Substitutions in a minibinder against a clostridial DJ-1/PfpI family protein

The starting design was a 63-residue minibinder, modelled with two helices and a loop against a lysine-rich surface of a DJ-1/PfpI family protein from Clostridia. All structures and binding effects reported here were computed, and none was measured.

Target (possibly one domain of the protein): MVYVMLADGFEEIEALSVVDVLRRANIDVCTVSISDSKTVTGAHKISVVSDILISDADLNNADMVVLPGGMPGTTNLDNNDILQEGLSFRVKNTKWIAAICAAPMILGKKGYLKGLEAVCFPGFEKDLIGATIKNENVVISENFITSKGPGTALDFALAIVSVLKDKDIAKEIKSSMQISN

Starting binder: QDREGLSPEERDQLEIFEIRQRHRRIMAGMSPEEAALFKALRRETNDANNADDIVELVRELLQ

Computed backbone of the complex, before any changes:
Amino acid sequence: MVYVMLADGFEEIEALSVVDVLRRANIDVCTVSISDSKTVTGAHKISVVSDILISDADLNNADMVVLPGGMPGTTNLDNNDILQEGLSFRVKNTKWIAAICAAPMILGKKGYLKGLEAVCFPGFEKDLIGATIKNENVVISENFITSKGPGTALDFALAIVSVLKDKDIAKEIKSSMQISN
Amino acid sequence: QDREGLSPEERDQLEIFEIRQRHRRIMAGMSPEEAALFKALRRETNDANNADDIVELVRELLQ
């Protein structure tokens, strides 16, 4: 099970690209609201109905936890105590965490990226404490996958498919979705 | 130095650092094939502090 965490102000392209691409790959994906409502409104006013609330999520045993960017979506994720406890457990147990755009700051501010490679949306680099900042669309470093923003969201989602399934499946989906190189 | 003088957040970061350093030392003593299997198995355990059980399983599976 892959959880895509949704907070009010989430980046719609980033979150929904992950959901769409992973479901094409036959990966079980579940959208999780961090609030007490399943209705979550994105940064550009697209509202979605999440599959579950965070109180019903098993963050410790998920195959991956995915953190979309967007503002204030990133700030709202960062301030959620249940999510923060789940992230701490996952880091300690080397479990997959993926974050895109501003969301890598959630991990970087906690020191989770120290000695690792990462990318983020331009301007958030100082919050990636101790990380080597790369200039790539997607970076995989230990148990972390990071990416730049909405324009790299499909590359980010395909990288998730490549680590949870394989590179050949990711290539097939990329081709079928008409994503050019 | 003294872990008792650290905030909960600082203790958490130190624990993560120690886990990562231990795993790096273990993998440095492994073949590439053993290290790859170690990485895969550590994601499936909820007790990364018990790396010796993972090492034993790696060696058993690659017999």

Binder helix 1 lay along target residues S88, V91, K92, K110 and Y112. Helix 2 met the target's T94, K95, W96 and E142, and the loop after it reached the target's N61, F89, N93 and K95. Each design was built from and compared with the incumbent, the best binder up to that point. Substitutions always refer to the binder.

Design 1. The binder bearing R20E was predicted to stick to the target far worse than the starting design. In helix 1, R20 had hydrogen-bonded to the backbone of target Y112. Glutamate cannot donate a hydrogen bond to a backbone carbonyl and also reverses the charge. Either could explain the loss, although no reliable pose was obtained. The substitution was dropped.

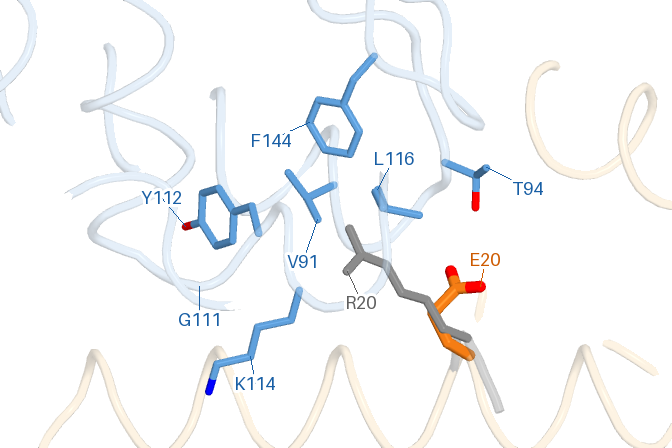
R20E near target Y112, K114 and L116, with the old side chain gray, the new one orange and target residues blue. The close-ups each come from a single predicted structure, whose polar contacts are dashed; the text goes by what most predictions agree on, which may be fewer bonds.

Design 2. Next to the incumbent, the D12W variant was predicted to bind worse. D12, in helix 1, had formed a hydrogen bond with target S88 and a salt bridge with target K92. The variant could not be placed with confidence, but a bulky, uncharged indole is a poor replacement for a carboxylate beside these partners. D12 was retained.

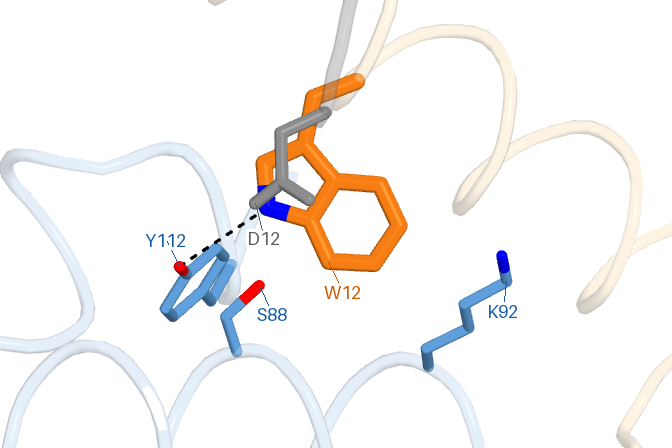
D12W with target S88, K92 and Y112.

Design 3. Following E9D/Q13E/N46I, predicted affinity decreased, and the incumbent stood. In helix 1, E9 had formed a salt bridge with target K110, and Q13 had bonded to that lysine's backbone. In the loop, N46 had hydrogen-bonded to target N61 and K95 and rested on F89. The substitutions shortened one acid and removed two side-chain amides, but the pose was uncertain and their effects could not be separated.

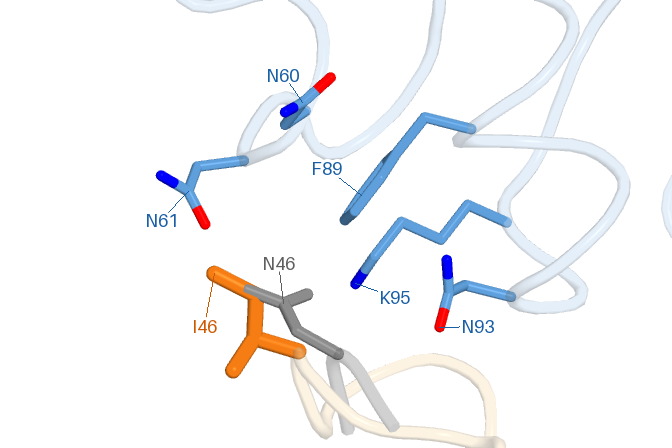
N46I with target N61, F89, N93 and K95.

Design 4. After R20K, the binder showed a loss in computed affinity, and no dependable pose emerged. Lysine kept the positive charge, and the loss was smaller than with glutamate. Charge alone thus seemed insufficient: reaching the backbone of target Y112 may require arginine's longer side chain and multiple donors. R20 stayed.

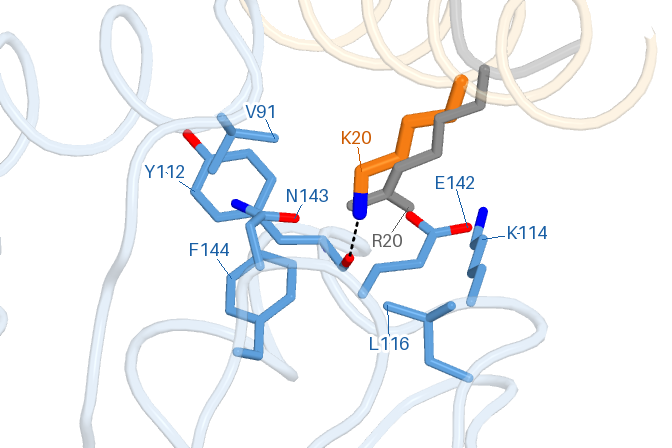
R20K with target Y112, K114, L116 and E142.

Design 5. Once D12E was made, the modelled interaction was strengthened. E12 kept the hydrogen bond to target S88 and the salt bridge to K92, added a hydrogen bond to target Y112, and lay against both K92 and Y112. Binder I16 lost its contact with target K92. The extra methylene apparently let one carboxylate reach three partners. This design became the incumbent.

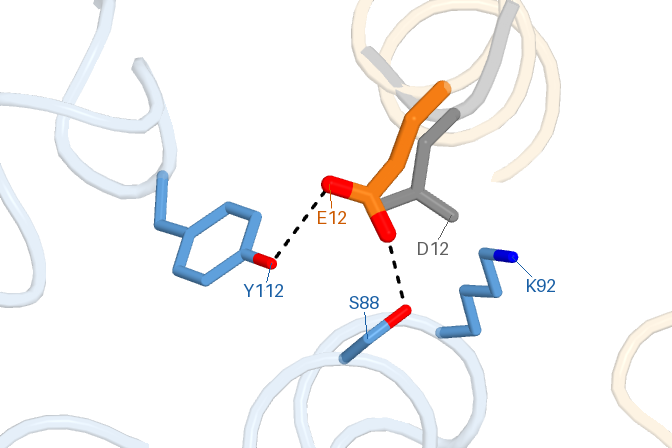
D12E with target S88, K92 and Y112.

Design 6. The binder bearing Q13R was expected to hold the target less well than the incumbent. Q13 had rested against target K110 and hydrogen-bonded to its backbone and to target K114. Arginine would put a positive charge among these lysines, a plausible cause of the loss, though its placement was unresolved. It was not kept.

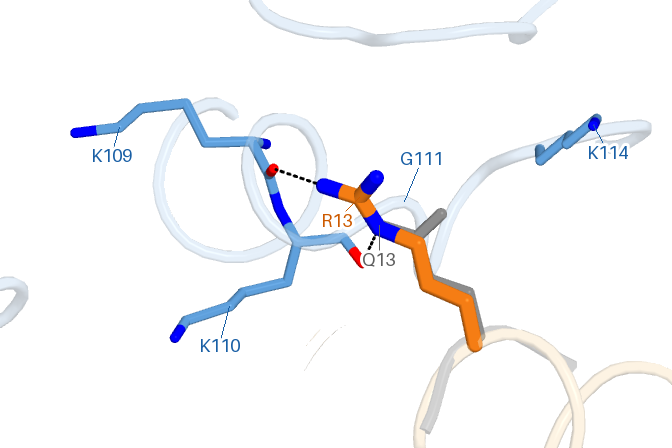
Q13R with target K109, K110, G111 and K114.

Design 7. Compared with the incumbent, the A48P variant was predicted to bind better. In the binder's loop, A48 had made a backbone hydrogen bond to target N93. P48 gave up that bond and packed against target K92 instead. The new nonpolar contact, perhaps together with a stiffer loop, appeared to outweigh the lost bond. A48P was carried forward alongside D12E.

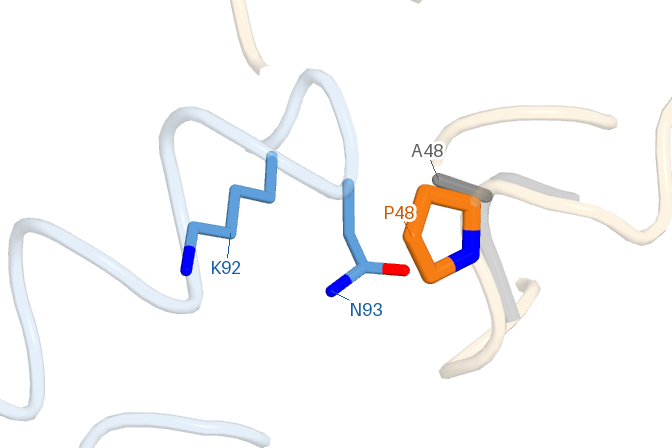
A48P with target K92 and N93.

Design 8. Predicted affinity following I19E decreased sharply, and the substitution was discarded. I19, in helix 1, had packed against target K92, and the variant had no trustworthy pose. An acid might seem a natural partner for lysine, but much of a lysine side chain is hydrocarbon. The result suggested that position 19 served as nonpolar cover for that portion.

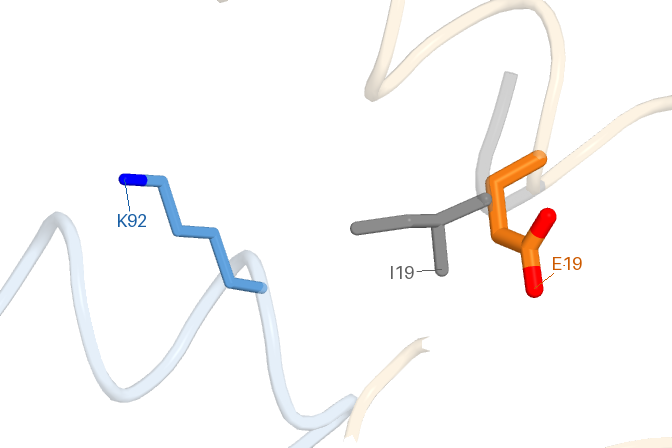
I19E with target K92.

Design 9. After R43Q, the binder showed lower predicted affinity than the incumbent. R43, in helix 2, had packed against target W96 and bonded through its own backbone to target K95. Q43 kept both contacts, added packing on K95 and bonded to the backbones of target T94 and W96, while binder R20 gained contact with target L116. These gains did not explain the loss. Arginine may have offered a cation–π interaction with the tryptophan, and it was retained.

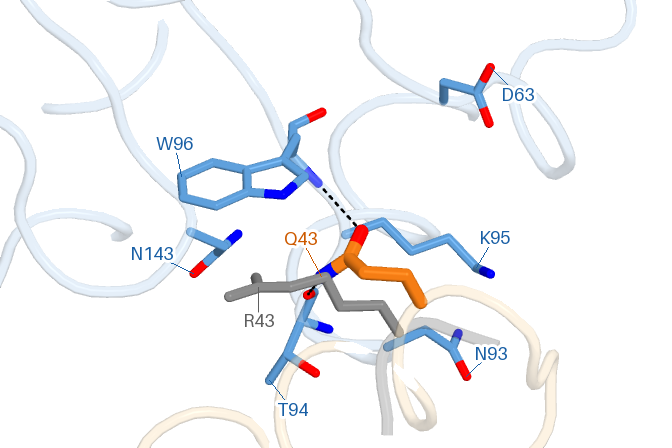
R43Q with target T94, K95 and W96.

Design 10. Once R43F was made, the modelled interaction was severely undermined. No credible pose showed whether the ring could replace arginine against target W96. An aromatic side chain was evidently not enough at a site that may also need polarity or flexibility. The incumbent was unchanged.

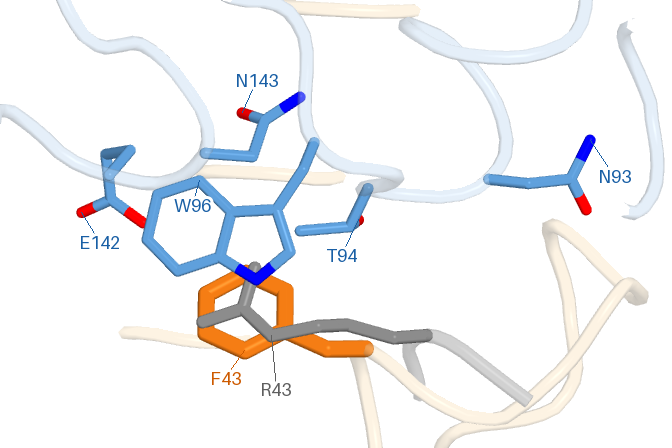
R43F with target T94, W96, E142 and N143.

Design 11. The binder bearing R20E/R43V/N46H was predicted to stick far worse than the incumbent and was set aside. The substitutions replaced the side chains that had engaged the target's Y112 backbone, W96 and N61/K95 pair, respectively, and the new pose was uncertain. R20E had caused a large predicted loss alone, so little could be concluded about the other two.

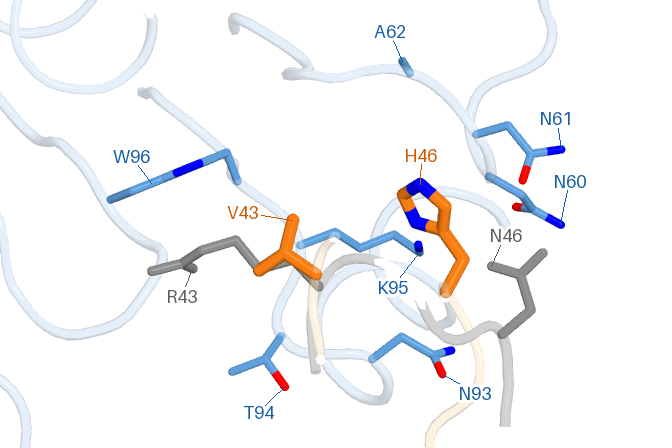
N46H and R43V, laid onto the earlier design's pose, with target N61, K95 and W96.

Design 12. Next to the incumbent, the E9Q/E44Q/T45S variant was predicted to bind better. By this stage E9 only grazed target K110, whereas Q9 hydrogen-bonded to the backbone of target K109, a role suited to an amide donor. In helix 2, Q44 remained as marginal to target K95 as E44 had been. S45 made a backbone hydrogen bond to K95, where T45 had only brushed target N93 and K95. No single substitution could be credited, and all three entered the incumbent.

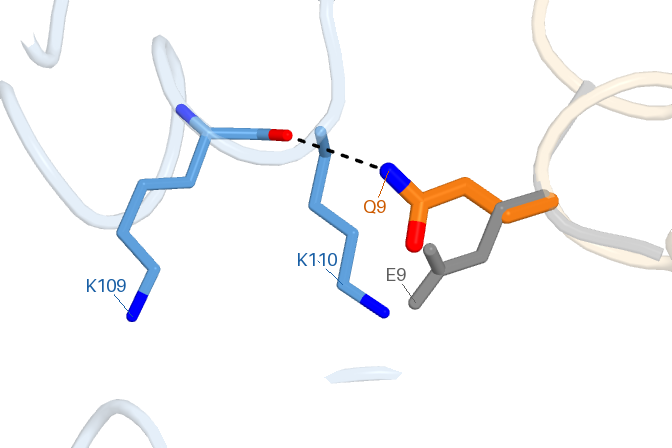
E9Q with target K109 and K110.

Design 13. Following Q9Y/E12D/P48L, computed affinity fell steeply. Y9 lay against target K110 but lacked the bond to the K109 backbone. D12 formed a salt bridge with target K92 without the hydrogen bonds E12 had made to S88 and Y112, and L48 packed against target K92 and N93. Binder Q13 also lost its packing on target K110, and binder D47 its backbone bond to target N93. The loss was consistent with the earlier preference for E12, but could not be assigned to it alone. None was kept.

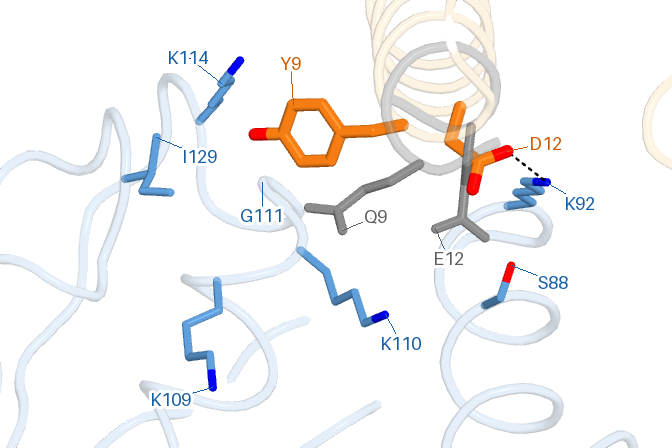
E12D and Q9Y with target S88, K92, K109 and K110.

Design 14. After R43E, the binder showed a loss in predicted affinity. E43 preserved the backbone bond to target K95 and the packing on W96, hydrogen-bonded to target W96 and N143, and lay against N143. As with glutamine, added hydrogen bonds did not make up for the arginine, and the contacts gave no clear reason. R43 remained.

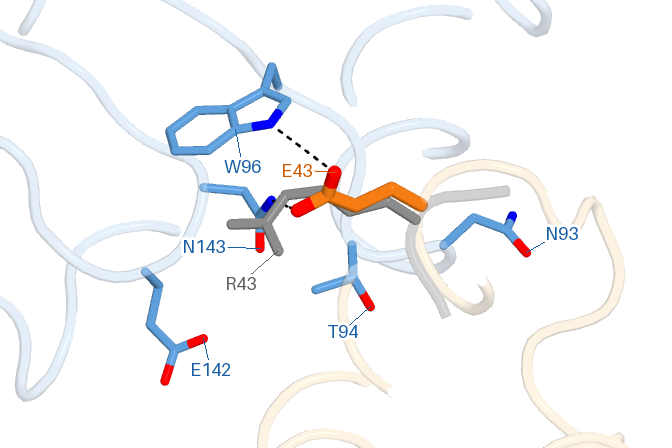
R43E with target W96, E142 and N143.

Design 15. Once Q13A was made, the modelled interaction was weakened. Alanine touched only target G111, giving up the packing on K110 and the hydrogen bonds to K114 and the K110 backbone. Binder E15 also lost its packing on target K92. New contacts from binder I16, R20 and R24 to target K92, L116 and E142, respectively, did not compensate. Together with Q13R, this suggested a need for a neutral, hydrogen-bonding side chain, and Q13 was kept.

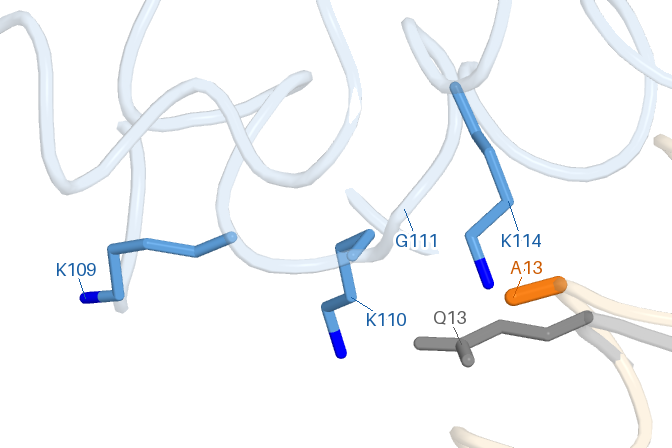
Q13A with target K110, G111 and K114.

Design 16. The binder bearing E12R was predicted to stick far worse than the incumbent. R12 still bonded to target S88, but it lost the contacts with Y112 and placed a positive charge close to K92. Binder Q9 lost its bond to the target K109 backbone, while binder R24 gained a salt bridge to target E142. Repulsion and the broken network around position 12 probably dominated. The substitution was rejected.

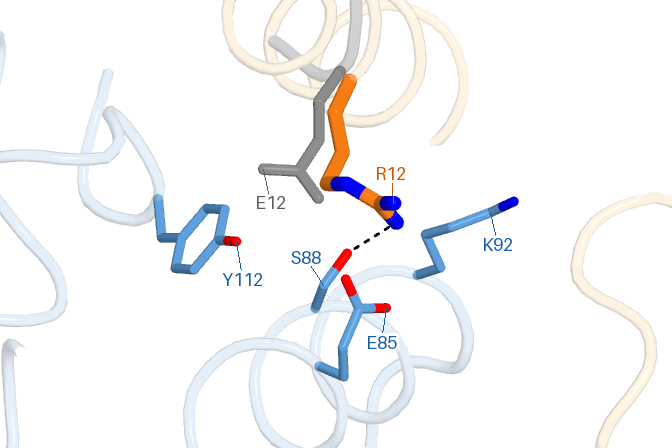
E12R with target E85, S88, K92 and Y112.

Design 17. Against the incumbent, the R43L variant was predicted to bind far worse and was dropped. L43 retained the backbone bond to target K95 and the packing on W96. Binder P48 lost contact with target K92, and binder R24 paired with target E142, changes that hardly explained so large a loss. Across the single substitutions at position 43, nonpolar side chains cost more than polar ones, and none matched arginine.

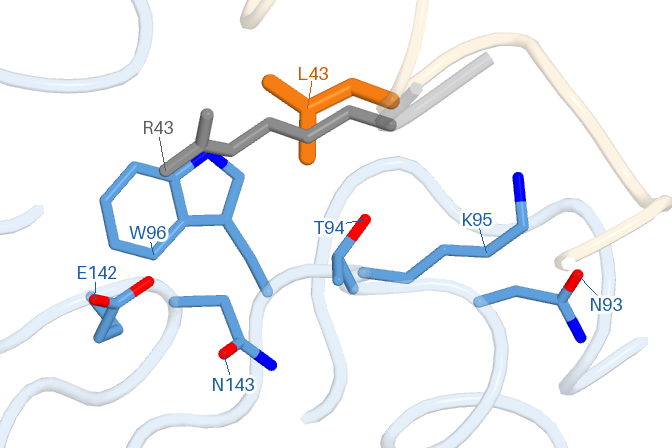
R43L with target T94, K95 and W96.

Design 18. Predicted affinity following R42F increased. In the incumbent's helix 2, R42 had hydrogen-bonded to and rested on target T94. F42 gave up the bond and packed against both target N93 and T94. Binder R20 gained a bond to the target K114 backbone, and binder R43 bonded to the target T94 backbone and packed on K95, although binder S45 lost its bond to K95. The flat ring may have seated the helix better against this stretch of the target. The substitution was adopted.

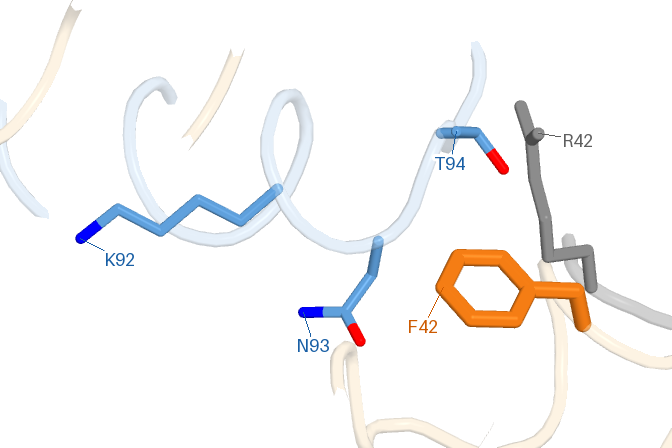
R42F with target K92, N93 and T94.

Design 18 was the best overall. It carried E9Q/D12E/R42F/E44Q/T45S/A48P, had a confidently modelled interface and was predicted to bind far better than the starting design.

Final binder: QDREGLSPQEREQLEIFEIRQRHRRIMAGMSPEEAALFKALFRQSNDPNNADDIVELVRELLQ

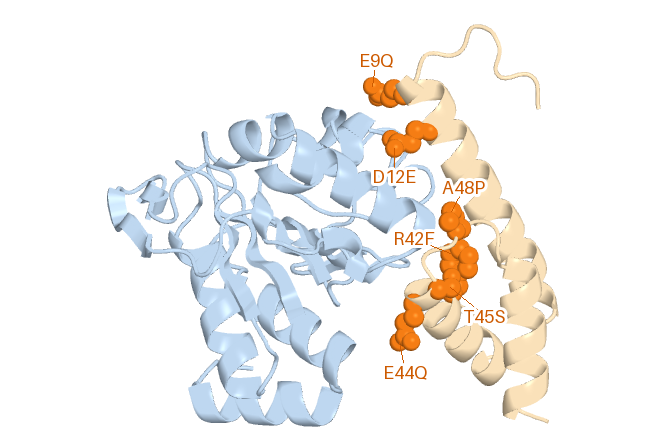
The final complex, with the target pale blue, the binder pale orange and side chains that differ from the start shown as orange spheres.

The predictions favored a binder that surrounded target K92 with both acidic and nonpolar groups. Glutamate at position 12 linked it to target S88 and Y112, while isoleucine at 19 and proline at 48 packed against it. Along target K109 to K114, they favored hydrogen-bond donors, namely glutamine at 13 and arginine at 20. Glutamine at 9 fitted this pattern but was only introduced with other substitutions. In helix 2, they favored phenylalanine at 42 against target N93 and T94, and arginine at 43 against target W96. Binder E15, I16, N46 and D47 also contributed contacts but were never varied alone. The predictions disfavored positive charge at 12 or 13, tryptophan at 12, alanine at 13, an acid at 19 and every replacement tried for R20 or R43, especially glutamate at 20 and nonpolar side chains at 43.